# Fitting an antibody to a leucine-rich repeat protein from Leyella stercorea

How can an antibody grip a surface that is both oily and acidic? The target, a leucine-rich repeat domain-containing protein from Leyella stercorea, presents loops in which tryptophans and small residues lie among aspartates and glutamates. A binder must cover the nonpolar patches without burying charges that have no partner.

Target sequence, possibly one domain of the protein: MFNKDKTTLIAYISKEKNYIIPNSVTNIGDGAFWDCESLTSINIPDGVTNIGNGAFLGCKLLTNINIPDGVTNIGNAAFCGCESLTSINIPNSVTAIGNWAFEECKNLPSKTKSDIINRFGKEAFDS

Starting antibody Fv: VH: EVQLVESGGGLVQPGGSLRLSCAASGFTSSRLAFHWVRQAPGKGLEWVASIYDGFGMTSYADSVKGRFTISADTSKNTAYLQMNSLRAEDTAVYYCARNSKRISRSYYQYLAYWGQGTLVTVSS VL: DIQMTQSPSSLSASVGDRVTITCRASQSVGNKLAWYQQKPGKAPKLLIYSATNLQSGVPSRFSGSRSGTDFTLTISSLQPEDFATYYCQQAVNGLVTFGQGTKVEIK

Predicted starting complex, target first:
């Protein structure tokens, strides 16, 4: 489900393991992939600048995600409950990460957690 | 010990406004959701709006989008529903509801606790 | 949008009867479904969450099941306090949709 000009992905309700977001999208909306429990991988288009609050909340089978260099904001709880996520690279363009963005990402390596905490603070995890 | 108390209902003319409040007490987590659910006389339940206070997310039923605004004041453990441009079909008992605890995923949308409801009547 | 259709709209039953209420989702909701009981003049009460899980304090005569987009609430032996209206509710992607309700009346 998209806004009128398809620049914002509002909601994805399919059960597909993989989904290709249209290249017109510049904003992954709040809760766009909330509880997409079948999703194992996703490509975020290079034009995306914002990943909304809870955008991937509860994507428990998502194993990796590439955040494109244009992203500046990752919202509150954006990857909360991504229990299978084993790696994530946060590009230098990201200046803000919301509270609990990586809460319950229990398979992230200790080094990855430390790097995120050093860059953005402990609030990216539990408060 | 958990309690939800709605207030702010009353009689209002079409096109008018009301602000409902839901005061929560006895909850130990600030990262719970608040929900408003309404029930017209003799009718079923209709979801109105939700706010996921710890995450800053809101959602609305199509029937109220652009007219109603849900908000929360975490320091007071209170949610609000600002209702503008009221119509006769908005006449209902408005319930406040919450989930029982913070657990990721869908648990936020299971309505474990409910208030007593407050009546809103939109009539000339 | 996801629509939740309950069946039947009402039923009459006697104490001790096995009662079955169904709810069909117009699209897949996974297990993101709850059941509520509401008595006249009272707020609803959560019975079942995640399609099959019994809420704390709810008698074991209540159970939920799922087959695809079809969901069932079963009361194995109806008690006098179970005469009420029952609602299903889907909980996908921050959207909440109730079924129209099923009234269970005394025969």

Every structure and outcome here comes from computation, with no experimental measurement. Residues are numbered sequentially along each chain, not by an antibody scheme. Each mutant is built from and compared with the reference, the best design so far.

## CDR-H2 and CDR-L3

Should heavy-chain F55D be avoided?

Result: Yes, predicted binding drops sharply. Phe55 in CDR-H2 rests against target Ala77 and Trp100, and its backbone hydrogen-bonds to target Asn53. With aspartate, no reliable pose emerges, probably because a short, charged group cannot replace a ring on this nonpolar patch.

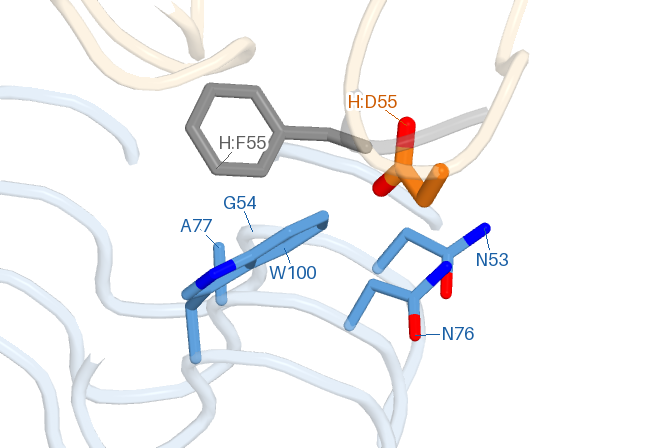
Heavy-chain F55D laid onto the reference pose near target Asn53, Ala77 and Trp100, with the old side chain gray, the new one orange and target residues blue. Each close-up shows one of several predicted models, with close polar atoms joined by dashes; only those that persist from model to model count as bonds in the text.

What is the expected binding outcome of light-chain N93G?

Result: Probably improved binding, and this mutant becomes the reference. Asn93 in CDR-L3 hydrogen-bonds to the backbone of target Tyr12, whereas glycine uses its own backbone to bond to target Asp35. The pose shifts, and heavy-chain Arg105 gains salt bridges with target Glu104 and Asp126. Removing the side chain may let the loop settle closer.

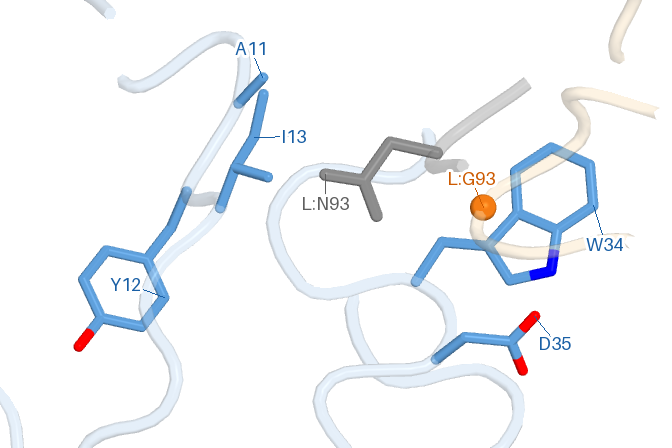
Light-chain N93G with target Tyr12, Trp34 and Asp35.

What do heavy-chain S29Y, F55Y and M57L together do to the strength of the complex?

Result: They are predicted to strengthen it, and all three are carried forward. Tyr55 gives up phenylalanine's backbone bond to target Asn53 but keeps target Ala77, adds Trp100 and hydrogen-bonds to Glu103. Nearby, Leu57 extends methionine's contacts with target Trp34 and Asn53 to Asp30 and Gly54. Position 29 in CDR-H1 makes no lasting contact before or after. Fuller CDR-H2 packing is a plausible cause, though no single mutation can be credited.

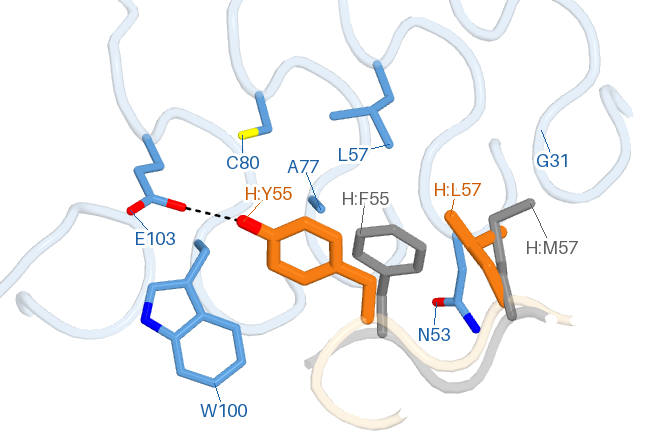
Heavy-chain F55Y and M57L with target Asn53, Ala77, Trp100 and Glu103.

## The heavy-chain loops and their light-chain neighbors

Should the heavy-chain combination R31S, Y55D and Y108K be avoided?

Result: Yes, modelled binding falls steeply, leaving no dependable pose. In the reference, Arg31 in CDR-H1 lies on target Trp100 and pairs with Glu103 and Asp126. Tyr108 in CDR-H3 contacts target Trp34 and hydrogen-bonds to Asp35. Both side chains go, along with the ring at 55. Aspartate at 55 is already damaging alone, so the other mutations' shares are unknown.

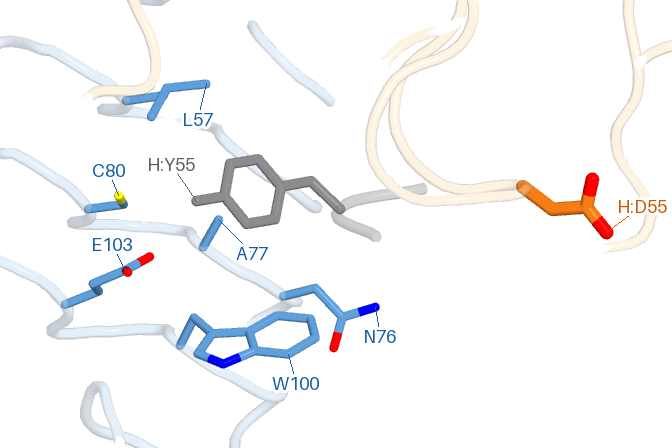
Heavy-chain Y55D laid onto the reference pose near target Ala77, Trp100 and Glu103.

What is the expected binding outcome of heavy-chain R105I?

Result: Probably unchanged binding, so the reference stands. Arg105 in CDR-H3 contacts target Leu57 and Gly81 and forms salt bridges with Glu83 and Glu104. Isoleucine instead leans on target Cys80 and Glu104. The salt bridges seem replaceable, perhaps because water weakens exposed charge pairs.

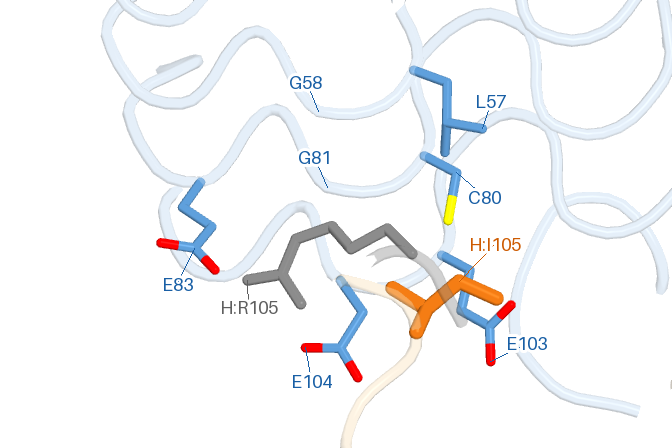
Heavy-chain R105I with target Cys80, Glu83 and Glu104.

What does light-chain V92L do to the strength of the complex?

Result: It weakens it in the prediction and is set aside. Val92 in CDR-L3 only grazes target Asp35, and leucine merely brushes Asp35 and Ile13. These faint contacts do not explain the loss.

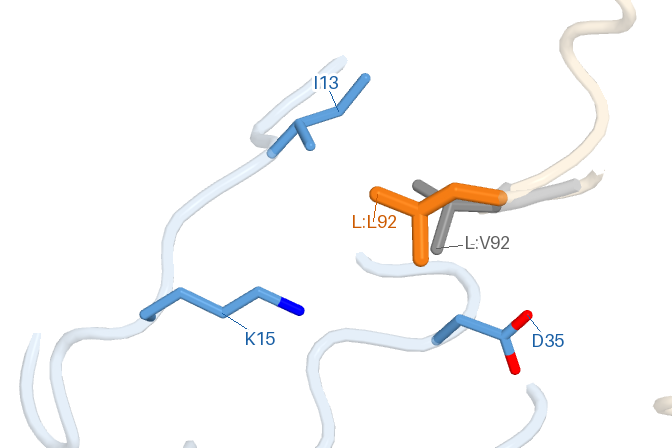
Light-chain V92L with target Ile13, Lys15 and Asp35.

Should heavy-chain G54R be avoided?

Result: Yes, computed binding drops. Gly54 in CDR-H2 sits at the fringe of target Asn76 and Trp100. Arginine lies against Trp100 and pairs with target Glu103, but heavy-chain Arg31 loses its salt bridges to Glu103 and Asp126. Heavy-chain Arg105 also ends up near the like charge of target Lys106. The new arginine appears to compete for an acid that already has a partner.

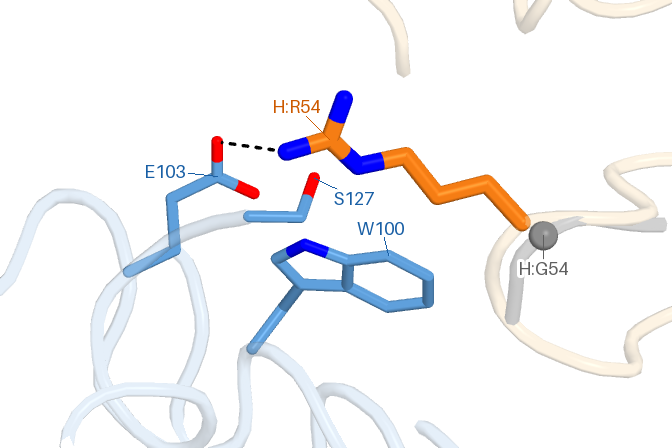
Heavy-chain G54R with target Trp100 and Glu103.

What is the expected binding outcome of heavy-chain Y108S?

Result: Probably diminished binding, so tyrosine stays. Its contact with target Trp34 and hydrogen bond to Asp35 both vanish, and heavy-chain Arg105 leaves target Leu57. Serine retains a hydroxyl but is apparently too short to deliver it, and has no ring for packing.

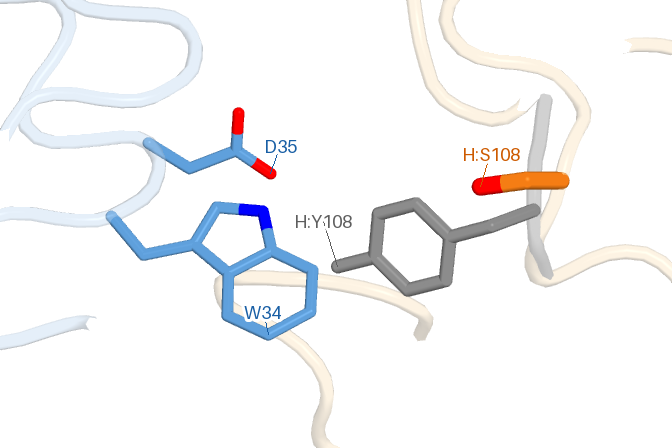
Heavy-chain Y108S with target Trp34 and Asp35.

What does heavy-chain Y108L with light-chain V92N and G94W do to the strength of the complex?

Result: The set greatly weakens the modelled complex, which has no trustworthy pose. Leucine cannot make heavy-chain Tyr108's hydrogen bond to target Asp35. Light-chain Val92 and Gly94 lightly touch target Asp35 and Trp34 respectively, and tryptophan at 94 may crowd that spot. The blame cannot be apportioned.

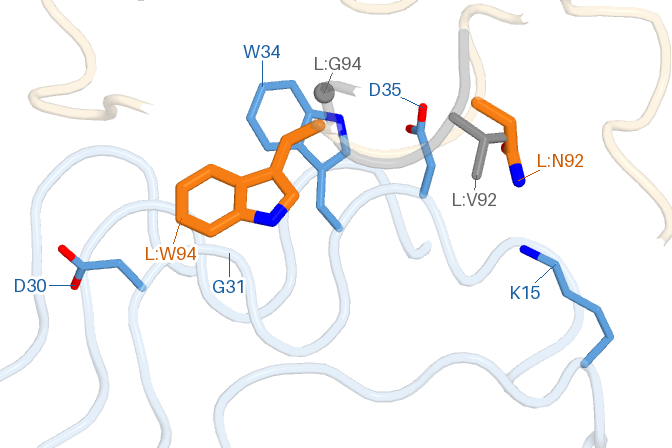
Light-chain G94W and V92N with target Trp34 and Asp35.

Should heavy-chain T58I and S106P with light-chain V92L be avoided?

Result: No, they boost predicted binding and form the new reference. Heavy-chain positions 58 in CDR-H2 and 106 in CDR-H3 make no lasting target contact before or after, while light-chain Leu92 now sits firmly against target Asp35. Heavy-chain Ile103 gains target Trp34 and Leu57, and heavy-chain Ser104 bonds to target Glu103, though a little packing is lost elsewhere.

Since V92L alone is unfavorable, the gain seems to need one or both heavy-chain mutations. Proline may reshape CDR-H3, but it is not tested separately.

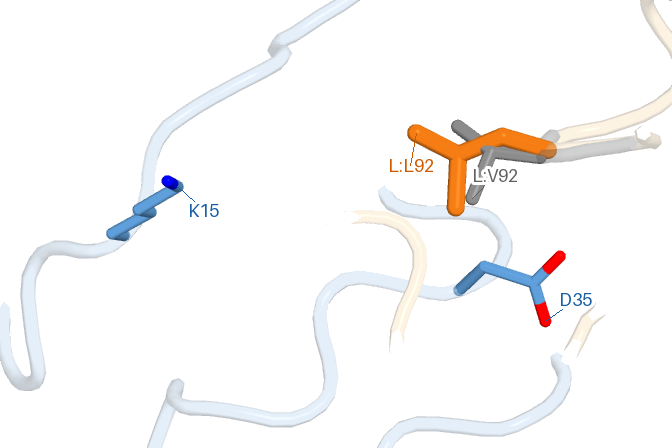
Light-chain V92L with target Lys15 and Asp35.

## CDR-H2 facing the tryptophans

What is the expected binding outcome of heavy-chain Y55R?

Result: Probably much diminished binding, with no convincing pose. Tyr55 covers target Ala77 and Trp100 while bonding to Glu103. Arginine could in principle pair with that acid, yet it fares as poorly as aspartate. Losses with both charges suggest that the aromatic ring is what matters.

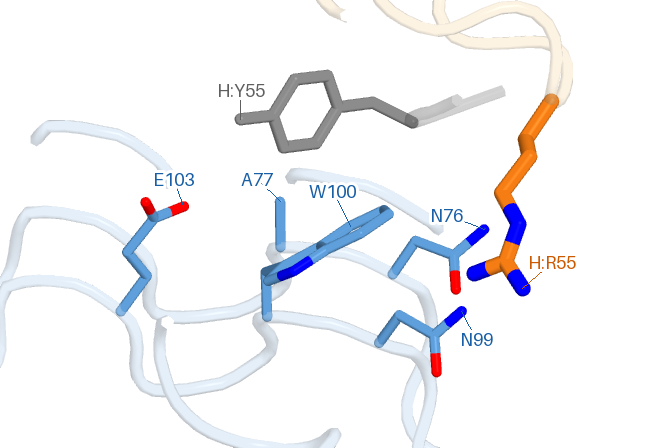
Heavy-chain Y55R laid onto the reference pose near target Ala77, Trp100 and Glu103.

What do heavy-chain G54D and L57R with light-chain G93D do to the strength of the complex?

Result: They are predicted to weaken it severely, and no reliable pose remains. Heavy-chain Leu57's packing on target Trp34, Asn53 and Gly54 is exchanged for a charged side chain. Acids also arrive at heavy-chain 54, near target Trp100, and light-chain 93, whose backbone bonds to target Asp35. Buried charge or repulsion could be responsible, but no mutation is isolated.

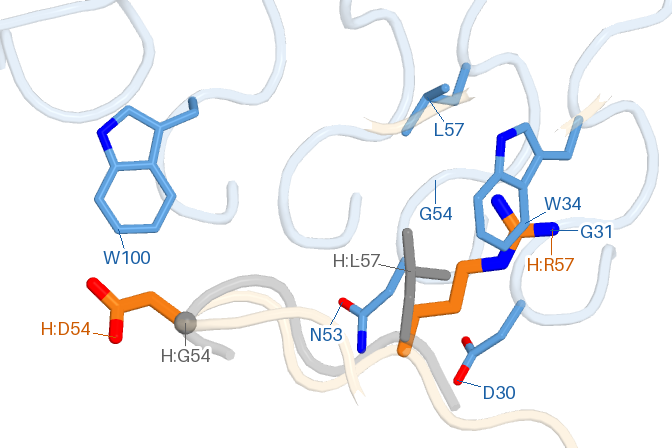
Heavy-chain L57R and G54D laid onto the reference pose near target Trp34, Asn53, Gly54 and Trp100.

## CDR-L1 and CDR-H3

Should light-chain N31D be avoided?

Result: Not necessarily; it is computed to be neutral and is not adopted. Neither residue at this CDR-L1 position holds a contact with the target, so the added charge is probably too distant to matter.

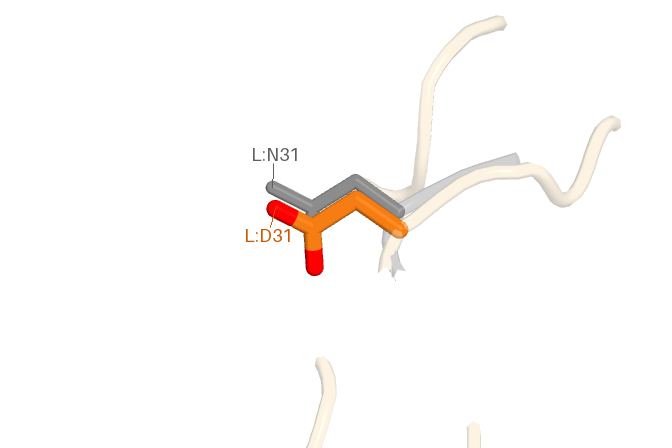
Light-chain N31D, with no target residue close enough to draw.

What is the expected binding outcome of heavy-chain S104G?

Result: Probably unchanged binding, and serine stays. Glycine loses serine's packing and hydrogen bond with target Glu103, and the pose shifts. Heavy-chain Ile103 leaves target Trp34 and Leu57, and heavy-chain Arg105 swaps target Glu104 for Glu83. Meanwhile, heavy-chain Tyr55 gains target Leu57, and heavy-chain Leu57 gains target Asp30. The exchanges appear to balance.

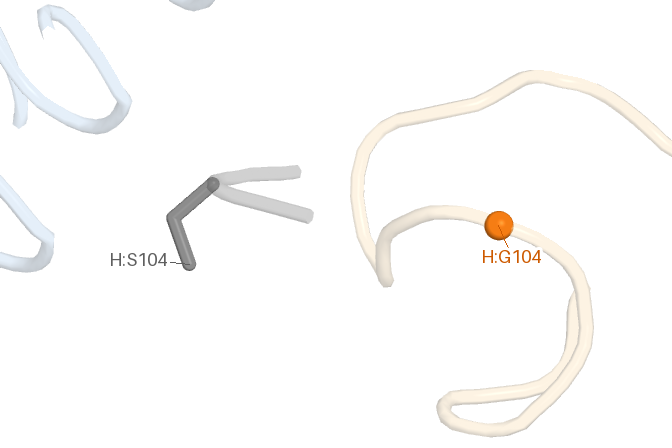
Heavy-chain S104G, with the reference laid onto the new pose and no target residue close enough to draw.

## Around target Trp34 and Asp35

What does light-chain G93W do to the strength of the complex?

Result: It markedly weakens it in the prediction, leaving no credible pose. Gly93 bonds through its backbone to target Asp35, and a bulky indole probably prevents that close approach. This fits glycine's advantage over asparagine.

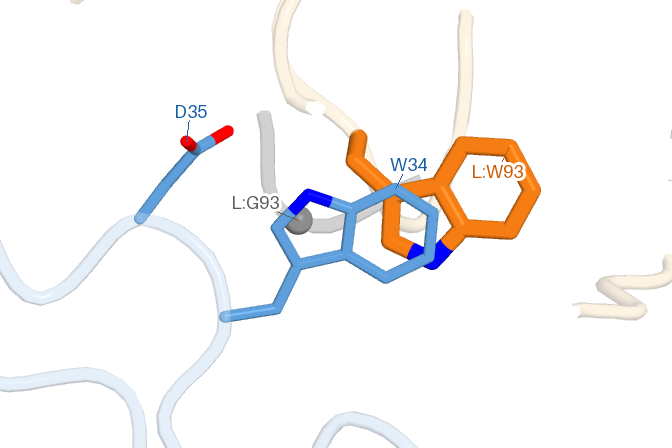
Light-chain G93W laid onto the reference pose near target Trp34 and Asp35.

Should heavy-chain Y52N be avoided?

Result: No, it improves predicted binding and is kept. Tyr52 in CDR-H2 rests on target Trp34, whereas asparagine makes no lasting contact. The pose shifts, and heavy-chain Leu57, Arg105 and Tyr107 gain target Asp30, Glu83 and Leu57, respectively. Heavy-chain Ile103 loses its packing, and heavy-chain Ser104 its hydrogen bond. Removing the ring may allow better seating, although similar exchanges are neutral in S104G, so the contacts give an incomplete explanation.

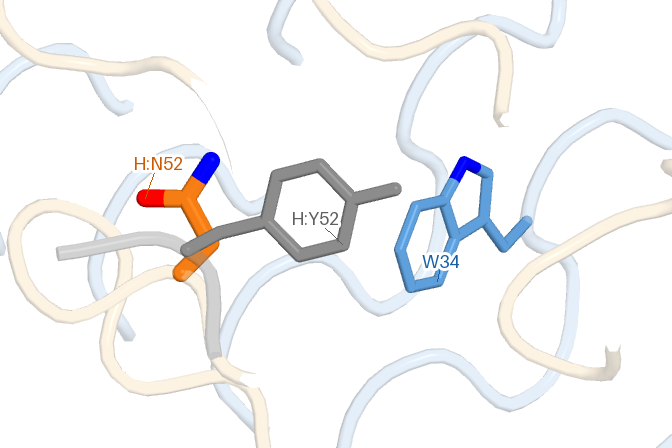
Heavy-chain Y52N with target Trp34.

## What this target wants from a binder

The Y52N mutant is the best design overall, with a confidently modelled interface and far better predicted binding than the start. It carries heavy-chain S29Y, Y52N, F55Y, M57L, T58I and S106P, plus light-chain V92L and N93G.

Final design: VH: EVQLVESGGGLVQPGGSLRLSCAASGFTYSRLAFHWVRQAPGKGLEWVASINDGYGLISYADSVKGRFTISADTSKNTAYLQMNSLRAEDTAVYYCARNSKRISRPYYQYLAYWGQGTLVTVSS VL: DIQMTQSPSSLSASVGDRVTITCRASQSVGNKLAWYQQKPGKAPKLLIYSATNLQSGVPSRFSGSRSGTDFTLTISSLQPEDFATYYCQQALGGLVTFGQGTKVEIK

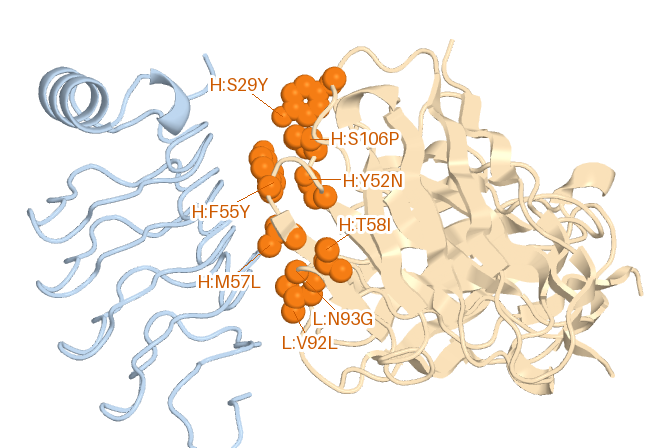
The final complex, with the target pale blue, the binder pale orange and side chains that differ from the start as orange spheres.

The predictions favor an aromatic ring at heavy-chain 55, over target Ala77 and Trp100, where tyrosine can also bond to Glu103. Beside target Asp35 they favor glycine at light-chain 93 and tyrosine at heavy-chain 108, which in the final design contacts Asp35 and hydrogen-bonds to Glu37. At heavy-chain 52, asparagine is preferred to tyrosine.

Nonpolar heavy-chain Leu57 covers target Trp34 and its neighbors. Heavy-chain Arg31 pairs with target Glu103, and light-chain Lys32 with target Glu37. These three look worth keeping, though none is tested alone. Heavy-chain 104 and 105 and light-chain 31 tolerate the substitutions tried, while leucine at light-chain 92 is favored only alongside other changes.

The predictions argue against either charge at heavy-chain 55, arginine at heavy-chain 54, a short side chain at heavy-chain 108 and bulk at light-chain 93. Acidic as this site is, they favor close fit and well-placed rings over extra positive charge.